# Designing a nanobody against a thioredoxin family protein

The target is a thioredoxin family protein from Pseudomonadota.

Target sequence: MPLKQFLSTPLLVLFLWSYAGVANAAELLVVEQPNCPYCDRFHAEIAPAYPNTVEGRRAPLRIVQLGDPIENIKPATVTPTFILVDNNQEVDRLVGYPGDDYFWFLIGEMLQKLPQ

Starting nanobody, numbered sequentially along the chain: DVQLVESGGGLVQAGGSLRVSCAASGRIFSSTVIGWFRQAPGKEREFVAAIFWGSGNTYYADSVKGRFTISRDSAKNTVYLQMNSLKPEDTAVYYCAALPVRREGSTYYVLDDLYWGQGTQVTVSS

Here is the predicted structure of the unmutated complex.
């Protein structure tokens, strides 16, 4: 009875690694503050639709207040600042909100730097 | 400090083609985005297409994908919008706009609001 063939550790490790490797690795941070007109524009024009886009599924949005520490990320000094993070490392950042249509263009350029 | 001049608008029948141009002068960064917007009578101005000056990467509104092509000629500092399979719904004033962006390493800085051209009229008759 060849029980050793049914207990192949490499197959089980591959399954577990595949599940862990699919875990959410990228985020788009929005550094904002109260009384920020361009932050208000972003929240009116982009944020409601963002989770339902290819971009938003690739890098889910996380809101951060100006001055709050972010591990491994240089502080922002201007609001809004958009920071693309992958594996807890900054990939790119966008300082300032360029308006809704140009936002998608610039974020799209940043996202192309993520591994496929 | 960027000046934009559109040209090439006119009257065209539905199904026809037209090419509009946007001549840019002044300082253009490789990271600058130049694009087209349009405003139809009684409607808000809407995005049409944009091109990243340095890389040549493009983006299109869904309503024009497959019919319009944006391109640039860096030697002439000019952006083109080739409009094919035109529909009466494409009738609008077409505006060229530039977003001054500076890239320093991994950081993009939005430097100013959009610079706008004066617009060119495109009329598509049925």
């Amino acid at each position: 009875m060849p029980l050793k063939q049914f207990l192949s550790t490499p197959l089980l490790v591959l399954f577990l690694w595949s599940y862990a490797g699919v875990a959410n690795a990228a985020e788009l941070l929005v550094v904002e503050q109260p009384n920020c007109p361009y932050c208000d524009r972003f929240h009116a024009e982009i944020a409601p639709a963002y989770p339902n886009t290819v971009e938003g599924r690739r890098a889910p949005l996380r809101i951060v207040q100006l001055g709050d520490p972010i591990e491994n990320i240089k502080p922002a000094t201007v609001t809004p600042t958009f920071i693309l993070v992958d594996n807890n490392q900054e990939v790119d950042r966008l300082v300032g909100y360029p308006g809704d249509d140009y936002f998608w263009f610039l974020i799209g350029e940043m996202l192309q730097k993520l591994p496929q | 400090d960027v000046q934009l001049v559109e040209s090439g608008g006119g009257l065209v029948q539905a199904g026809g083609s037209l090419r509009v141009s946007c001549a840019a002068s002044g300082r253009i960064f490789s990271s600058t985005v130049i694009g087209w917007f349009r405003q139809a009578p009684g409607k808000e101005r809407e995005f049409v297409a944009a091109i990243f000056w340095g890389s040549g990467n493009t983006y299109y509104a869904d309503s024009v994908k497959g019919r319009f092509t944006i391109s640039r000629d860096s030697a002439k500092n000019t952006v083109y919008l080739q409009m094919n399979s035109l529909k009466p719904e494409d009738t609008a004033v077409y505006y060229c706009a530039a977003l001054p962006v500076r890239r320093e390493g991994s950081t993009y800085y939005v430097l100013d609001d959009l610079y706008w051209g004066q617009g060119t009229q495109v009329t598509v008759s049925s």

All structures and binding effects here are computed rather than measured, and reflect how a structure prediction model judges the interface.

## Tyr108Gly

Binder Tyr108, in CDR3, lies against target Asp92, Leu94 and Met110, while its backbone hydrogen-bonds to target Arg93 and Val95. What happens when glycine takes its place?

Predicted affinity falls sharply, and the starting design remains the current lead. The mutant cannot be placed reliably on the target. Glycine probably removes needed packing and loosens the paired backbone.

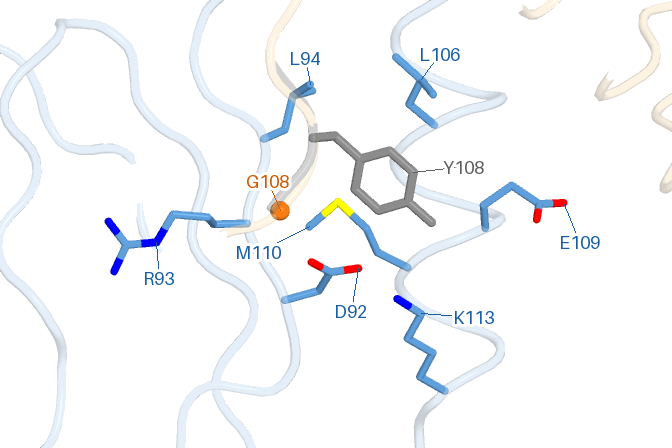
Tyr108Gly, with the old side chain in gray, the new residue in orange and target residues, including Asp92, Leu94 and Met110, in blue. These views use one predicted model apiece and draw its polar contacts as dashes; a bond that most other predictions lack is treated as absent in the text.

## Leu99Pro

Binder Leu99, also in CDR3, rests on target Pro98 and Tyr102. How does proline fare here?

The modelled interaction gets much weaker, with no trustworthy bound arrangement. Proline restricts the backbone and lacks an amide hydrogen, so it may distort the loop.

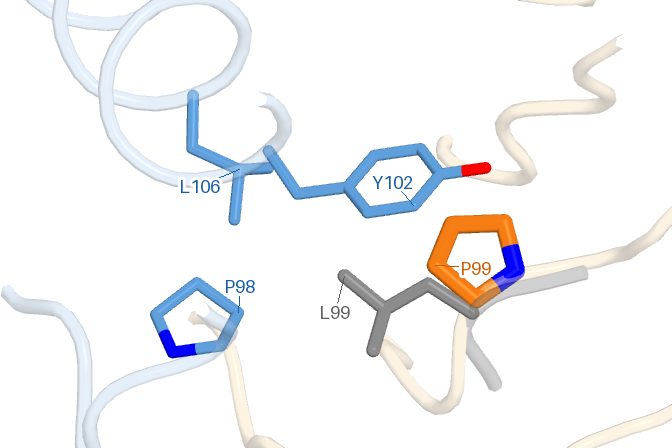
Leu99Pro beside target Pro98, Tyr102 and Leu106.

## Leu99Met and Leu114Arg

Binder Leu114 in CDR3 shares target Tyr102 with binder Leu99. What if they become arginine and methionine, respectively?

The pair is expected to reduce affinity and is dropped. Met99 keeps the old contacts. Arg114 still meets target Tyr102, adding a salt bridge to target Asp101 and a hydrogen bond to the target's Pro98 backbone. These bonds may not repay the cost of stripping water from arginine, though either swap could be responsible.

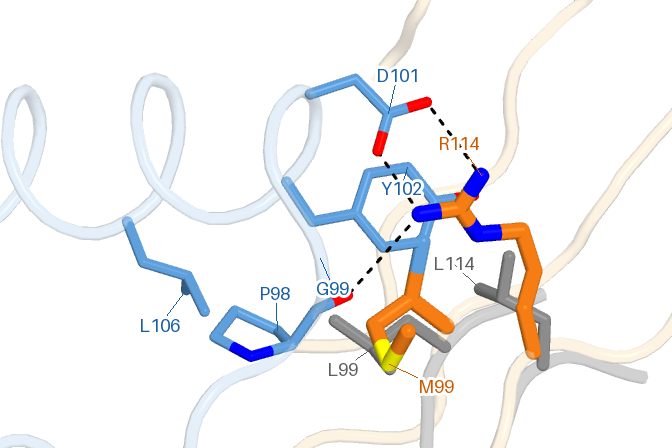
Leu99Met and Leu114Arg near target Pro98, Asp101 and Tyr102.

## Val33His

In CDR1, binder Val33 touches the rings of target Tyr102 and Phe105. What does histidine do in that spot?

Predicted affinity decreases. His33 keeps target Phe105 but loses target Tyr102, suggesting that a larger, more polar side chain fits less well than valine.

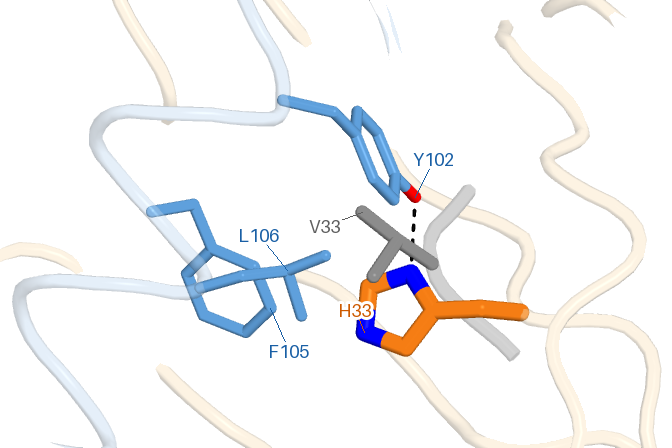
Val33His with target Tyr102, Phe105 and Leu106.

## Tyr108Phe

Binder Tyr108 contacts target Asp92, Leu94 and Met110. Does removing its hydroxyl matter?

Predicted affinity is about the same, so the current lead stands. Phe108 gives up target Asp92 but retains both nonpolar partners and the backbone bonds. The hydroxyl appears dispensable.

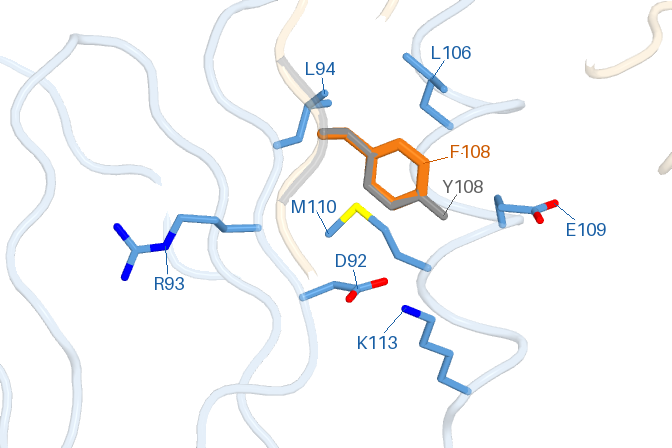
Tyr108Phe among target Asp92, Leu94 and Met110.

## Val33Trp

What if binder Val33, against target Tyr102 and Phe105, grows into tryptophan?

This swap is predicted to impair binding. Trp33 keeps both partners and also reaches target Leu106 and Glu109, but binder Phe52 loses target Phe105. The big ring may crowd its neighbours, offsetting its added contacts.

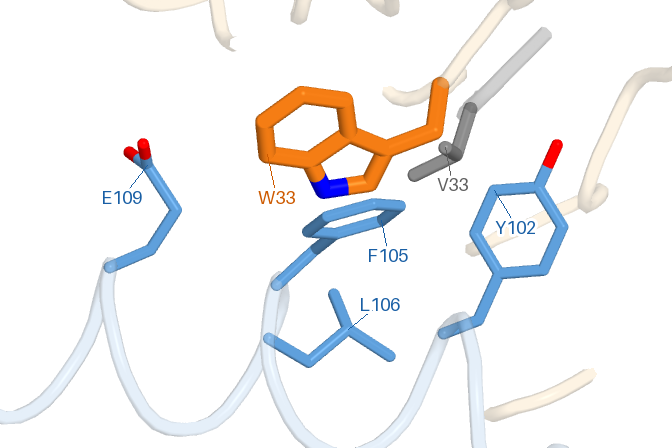
Val33Trp facing target Tyr102, Phe105, Leu106 and Glu109.

## Tyr59Ala

Binder Tyr59 in CDR2 leans on target Phe105. What follows from trimming it to alanine?

Predicted affinity rises greatly, and this mutant becomes the current lead. Ala59 still touches target Phe105, while binder Phe52 gains target Leu106 and binder Val110 gains target Leu94. Removing the ring plausibly lets the surfaces settle together.

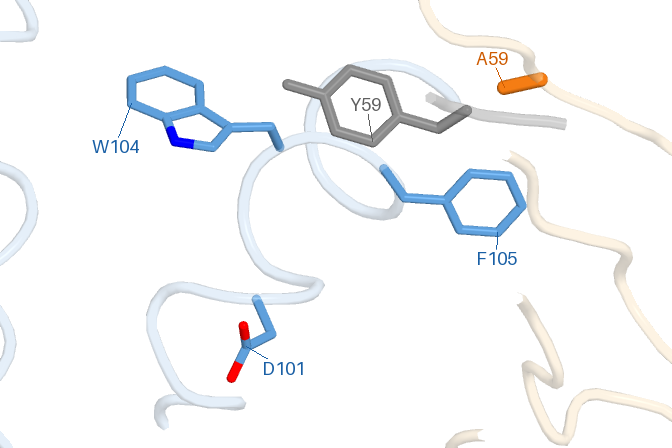
Tyr59Ala near target Asp101, Trp104 and Phe105.

## Tyr108Met

In the current lead, the ring of binder Tyr108 sits on target Leu94 and Met110. How does methionine compare?

The modelled interaction gets stronger, so Met108 is carried forward with Ala59. It preserves those contacts and the backbone bonds, and adds target Leu106. Elsewhere, target Asp92 trades contact with binder Ser106 for a salt bridge to binder Arg103. A flexible nonpolar chain may follow this hydrophobic patch better than a rigid ring.

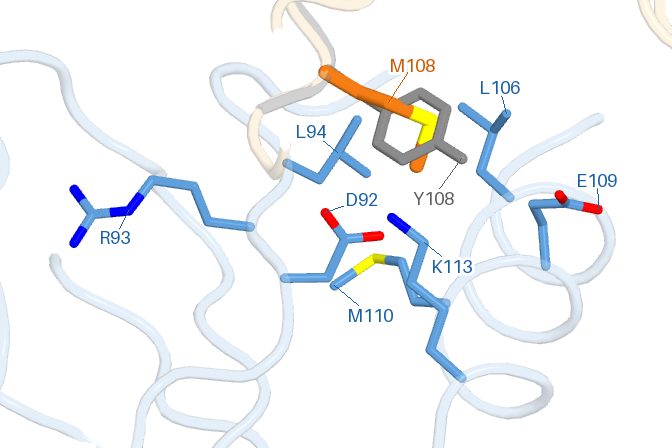
Tyr108Met with target Leu94, Leu106 and Met110.

## Ala97Gly

Binder Ala97 in CDR3 both nestles against target Tyr102 and hydrogen-bonds to it through the backbone. What changes without its methyl group?

Predicted affinity falls, and alanine stays. Gly97 keeps the hydrogen bond but loses the packing, so the methyl probably helps enclose the target's ring.

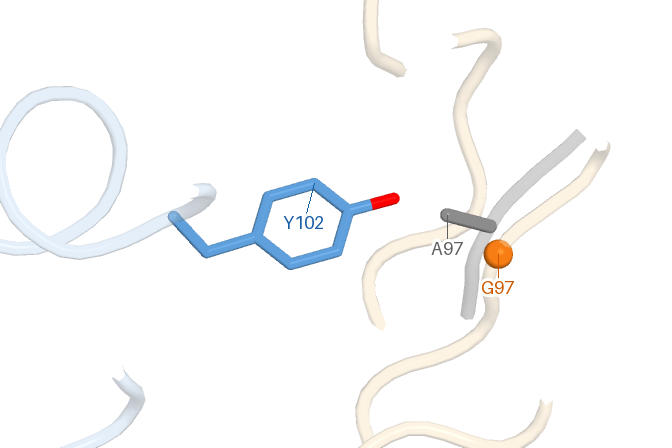
Ala97Gly next to target Tyr102.

## Ile34Trp

Binder Ile34 in CDR1 only grazes target Tyr102. Does tryptophan make a difference?

The swap is expected to reduce affinity. Trp34 remains marginal to the interface, and binder Asn57 loses its hydrogen bond to target Glu109. Direct contacts explain little; the bulk may disturb the nanobody's own core.

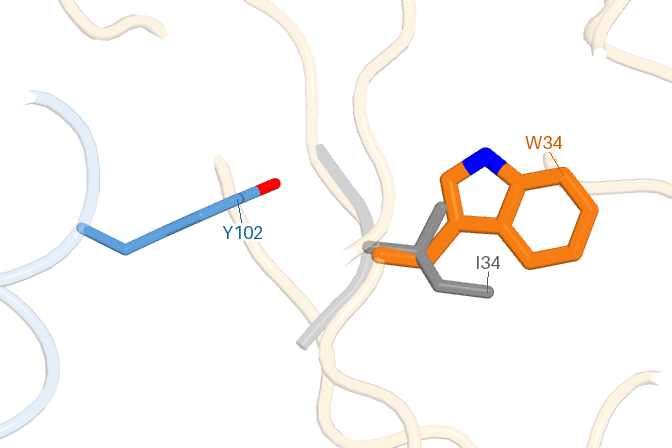
Ile34Trp and target Tyr102.

## Asn57Val

Binder Asn57 in CDR2 hydrogen-bonds to target Glu109. What is the effect of a nonpolar valine?

Predicted affinity holds roughly steady, and the swap is not kept. Val57 loses the bond and merely brushes target Phe105. That bond seems to matter little, making it an unlikely explanation for the Ile34Trp result.

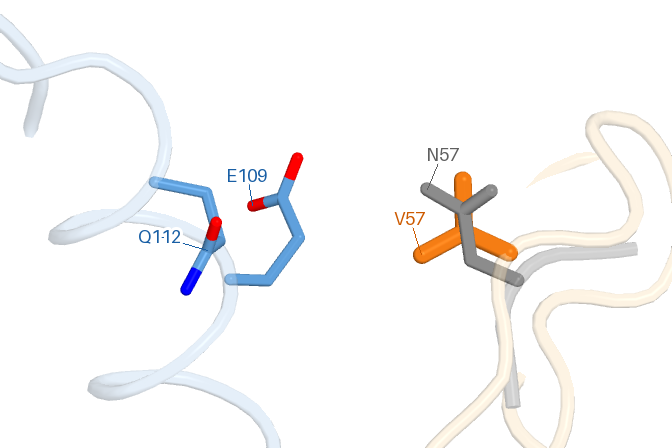
Asn57Val near target Glu109 and Gln112.

## Phe52Leu and Leu99His

Binder Phe52 in CDR2 meets target Phe105, Leu106 and Glu109, while binder Leu99 now touches target Pro98, Tyr102 and Leu106. How do leucine at 52 and histidine at 99 perform together?

Predicted affinity decreases steeply. Both positions lose target Leu106, although His99 adds a hydrogen bond to the target's Pro98 backbone. Binder Ala97 also stops packing against target Tyr102. Poorer nonpolar packing is a likely cause, but neither swap can be singled out.

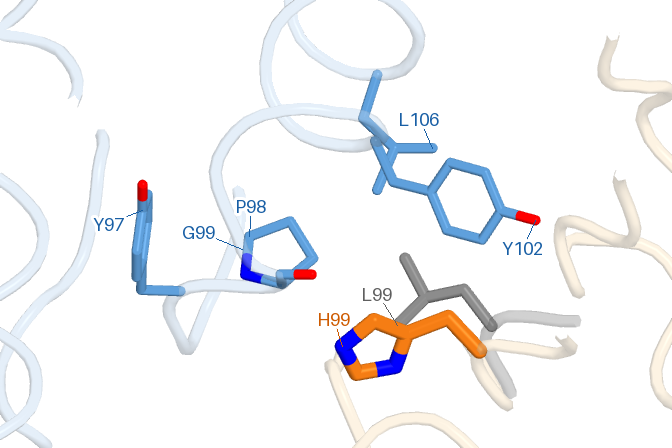
Leu99His beside target Pro98, Tyr102 and Leu106.

## Leu99Val

What if binder Leu99, spanning target Pro98, Tyr102 and Leu106, is shortened to valine?

The modelled interaction gets weaker. Val99 no longer reaches target Leu106, which binder Val33 and Val101 touch instead. Leucine's length and shape seem to suit this site better.

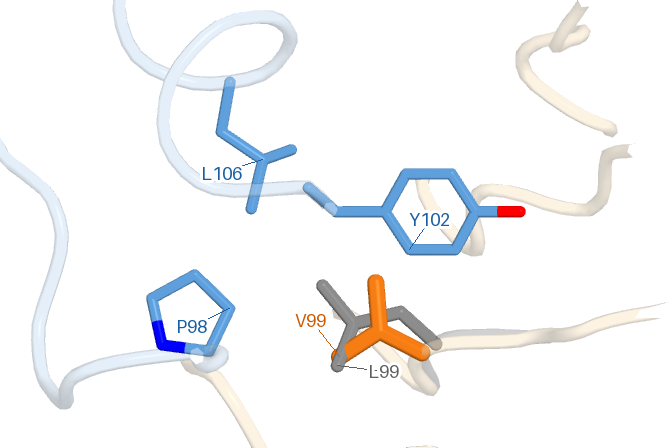
Leu99Val with target Pro98, Tyr102 and Leu106.

## Ile51Asp

Binder Ile51 in CDR2 has only glancing contact with target Phe105. What does a negative charge do here?

Predicted affinity is essentially unchanged, and isoleucine is retained. Asp51 stays peripheral, while binder Ser55 gains a hydrogen bond to target Glu109. Position 51 appears to contribute little to the interface.

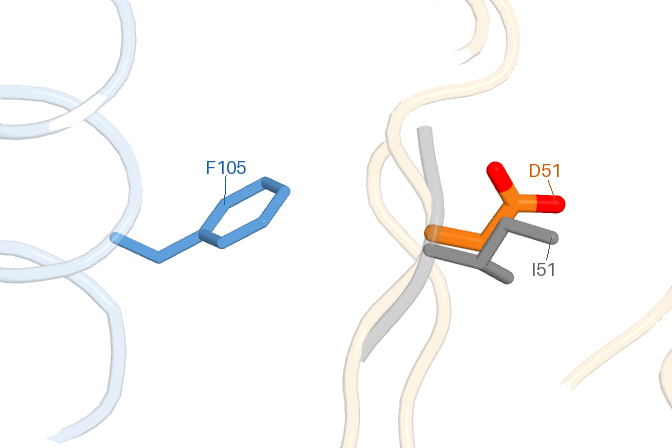
Ile51Asp and target Phe105.

## Val110Ser

Binder Val110 in CDR3 covers target Leu94, Gly96 and Pro98, and pairs its backbone with target Val95. How does serine do in its place?

It is predicted to impair binding severely, leaving no dependable model of the complex. A small polar side chain probably cannot supply the packing that supports the backbone pairing.

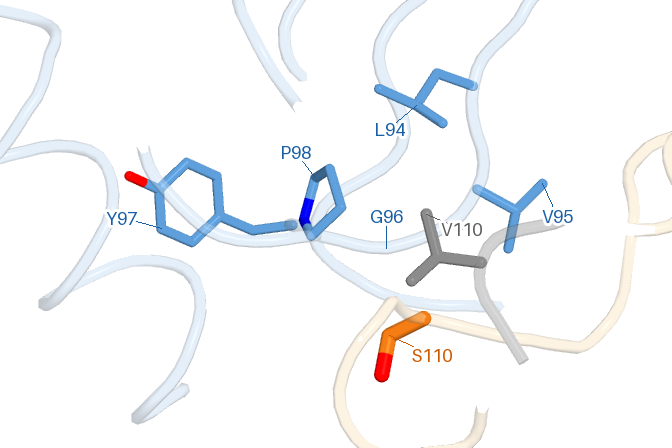
Val110Ser along target Leu94, Val95, Gly96 and Pro98.

## Leu99Trp and Ser106Tyr

Binder Leu99 contacts target Pro98, Tyr102 and Leu106, and binder Ser106 in CDR3 bonds backbone to backbone with target Arg93. What if both become aromatic?

Predicted affinity falls a long way. Binder Tyr106 keeps its backbone bond, but Trp99 retains only target Tyr102, which loses its hydrogen bond to binder Gly35. Tryptophan may be too bulky, though the paired swaps leave the cause uncertain.

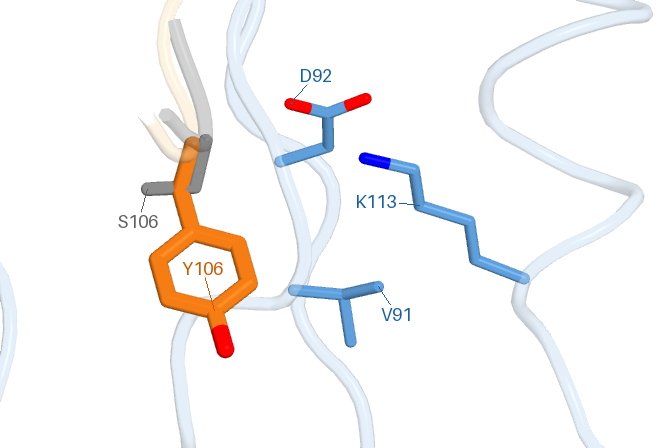
Ser106Tyr near target Val91, Asp92 and Lys113.

## Val101Pro

Binder Val101 in CDR3 scarcely reaches target Leu106. What comes of putting proline there?

The modelled interaction becomes far weaker, and the binder's placement is uncertain. So faint a contact cannot explain this; proline may force CDR3 out of shape.

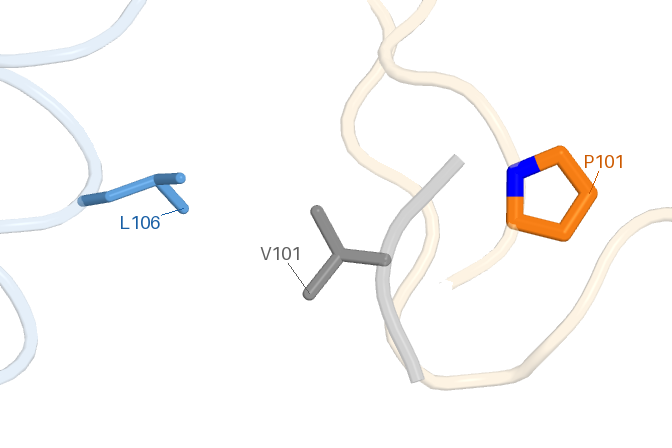
Val101Pro, overlaid on the earlier design's pose, near target Leu106.

## Arg103Leu and Leu114Pro

In CDR3, binder Arg103 forms a salt bridge with target Asp92 but lies near the similarly charged target Lys113. Binder Leu114 touches target Asp101 and Tyr102. What happens with leucine at 103 and proline at 114?

The pair is expected to enhance affinity, and both swaps join the current lead. Leu103 has no lasting target contact, while Pro114 sits against target Pro98 and Tyr102. Binder Val33 gains a backbone hydrogen bond to target Tyr102, and target Phe105 exchanges binder Val33 and Phe52 for Phe47. Relief of charge repulsion, proline's fit or both could be responsible.

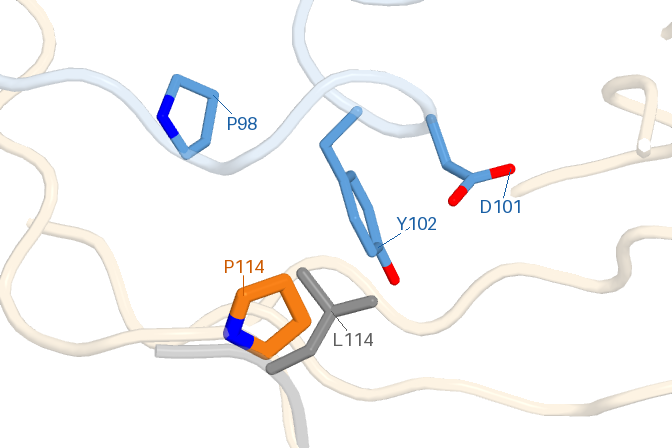
Leu114Pro beside target Pro98, Asp101 and Tyr102.

## The design with Tyr59Ala, Arg103Leu, Tyr108Met and Leu114Pro

This mutant is the best overall, with far higher predicted affinity than the start and a confidently modelled interface.

Final sequence: DVQLVESGGGLVQAGGSLRVSCAASGRIFSSTVIGWFRQAPGKEREFVAAIFWGSGNTAYADSVKGRFTISRDSAKNTVYLQMNSLKPEDTAVYYCAALPVRLEGSTMYVLDDPYWGQGTQVTVSS

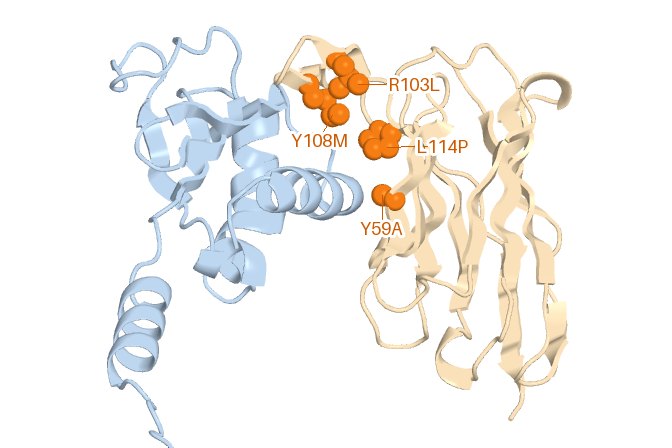
The whole final complex, with the target in pale blue, the binder in pale orange and side chains that differ from the start as orange spheres.

## What this target wants from a binder

The predictions favor a CDR3 that pairs with the target's strand, using the backbone of binder positions 106, 108 and 110 to bond with target Arg93 and Val95. Nonpolar side chains appear to secure it: valine at 110 and methionine at 108, where aromatic rings are a weaker alternative.

They also favor a snug enclosure for target Tyr102, built from binder Val33, Phe37, Ala97, Leu99 and Pro114, with backbone hydrogen bonds from binder positions 33, 35 and 97. Against target Phe105, a small alanine at binder position 59 is strongly preferred to tyrosine. Binder Leu103 and Pro114 are supported only as a pair.

In the binder, the predictions argue against proline at 99 or 101, glycine at 97 or 108, serine at 110, large rings at 33 or 34, and shortening Leu99. Close nonpolar fit and an undisturbed loop seem to count for more than extra side-chain hydrogen bonds or salt bridges.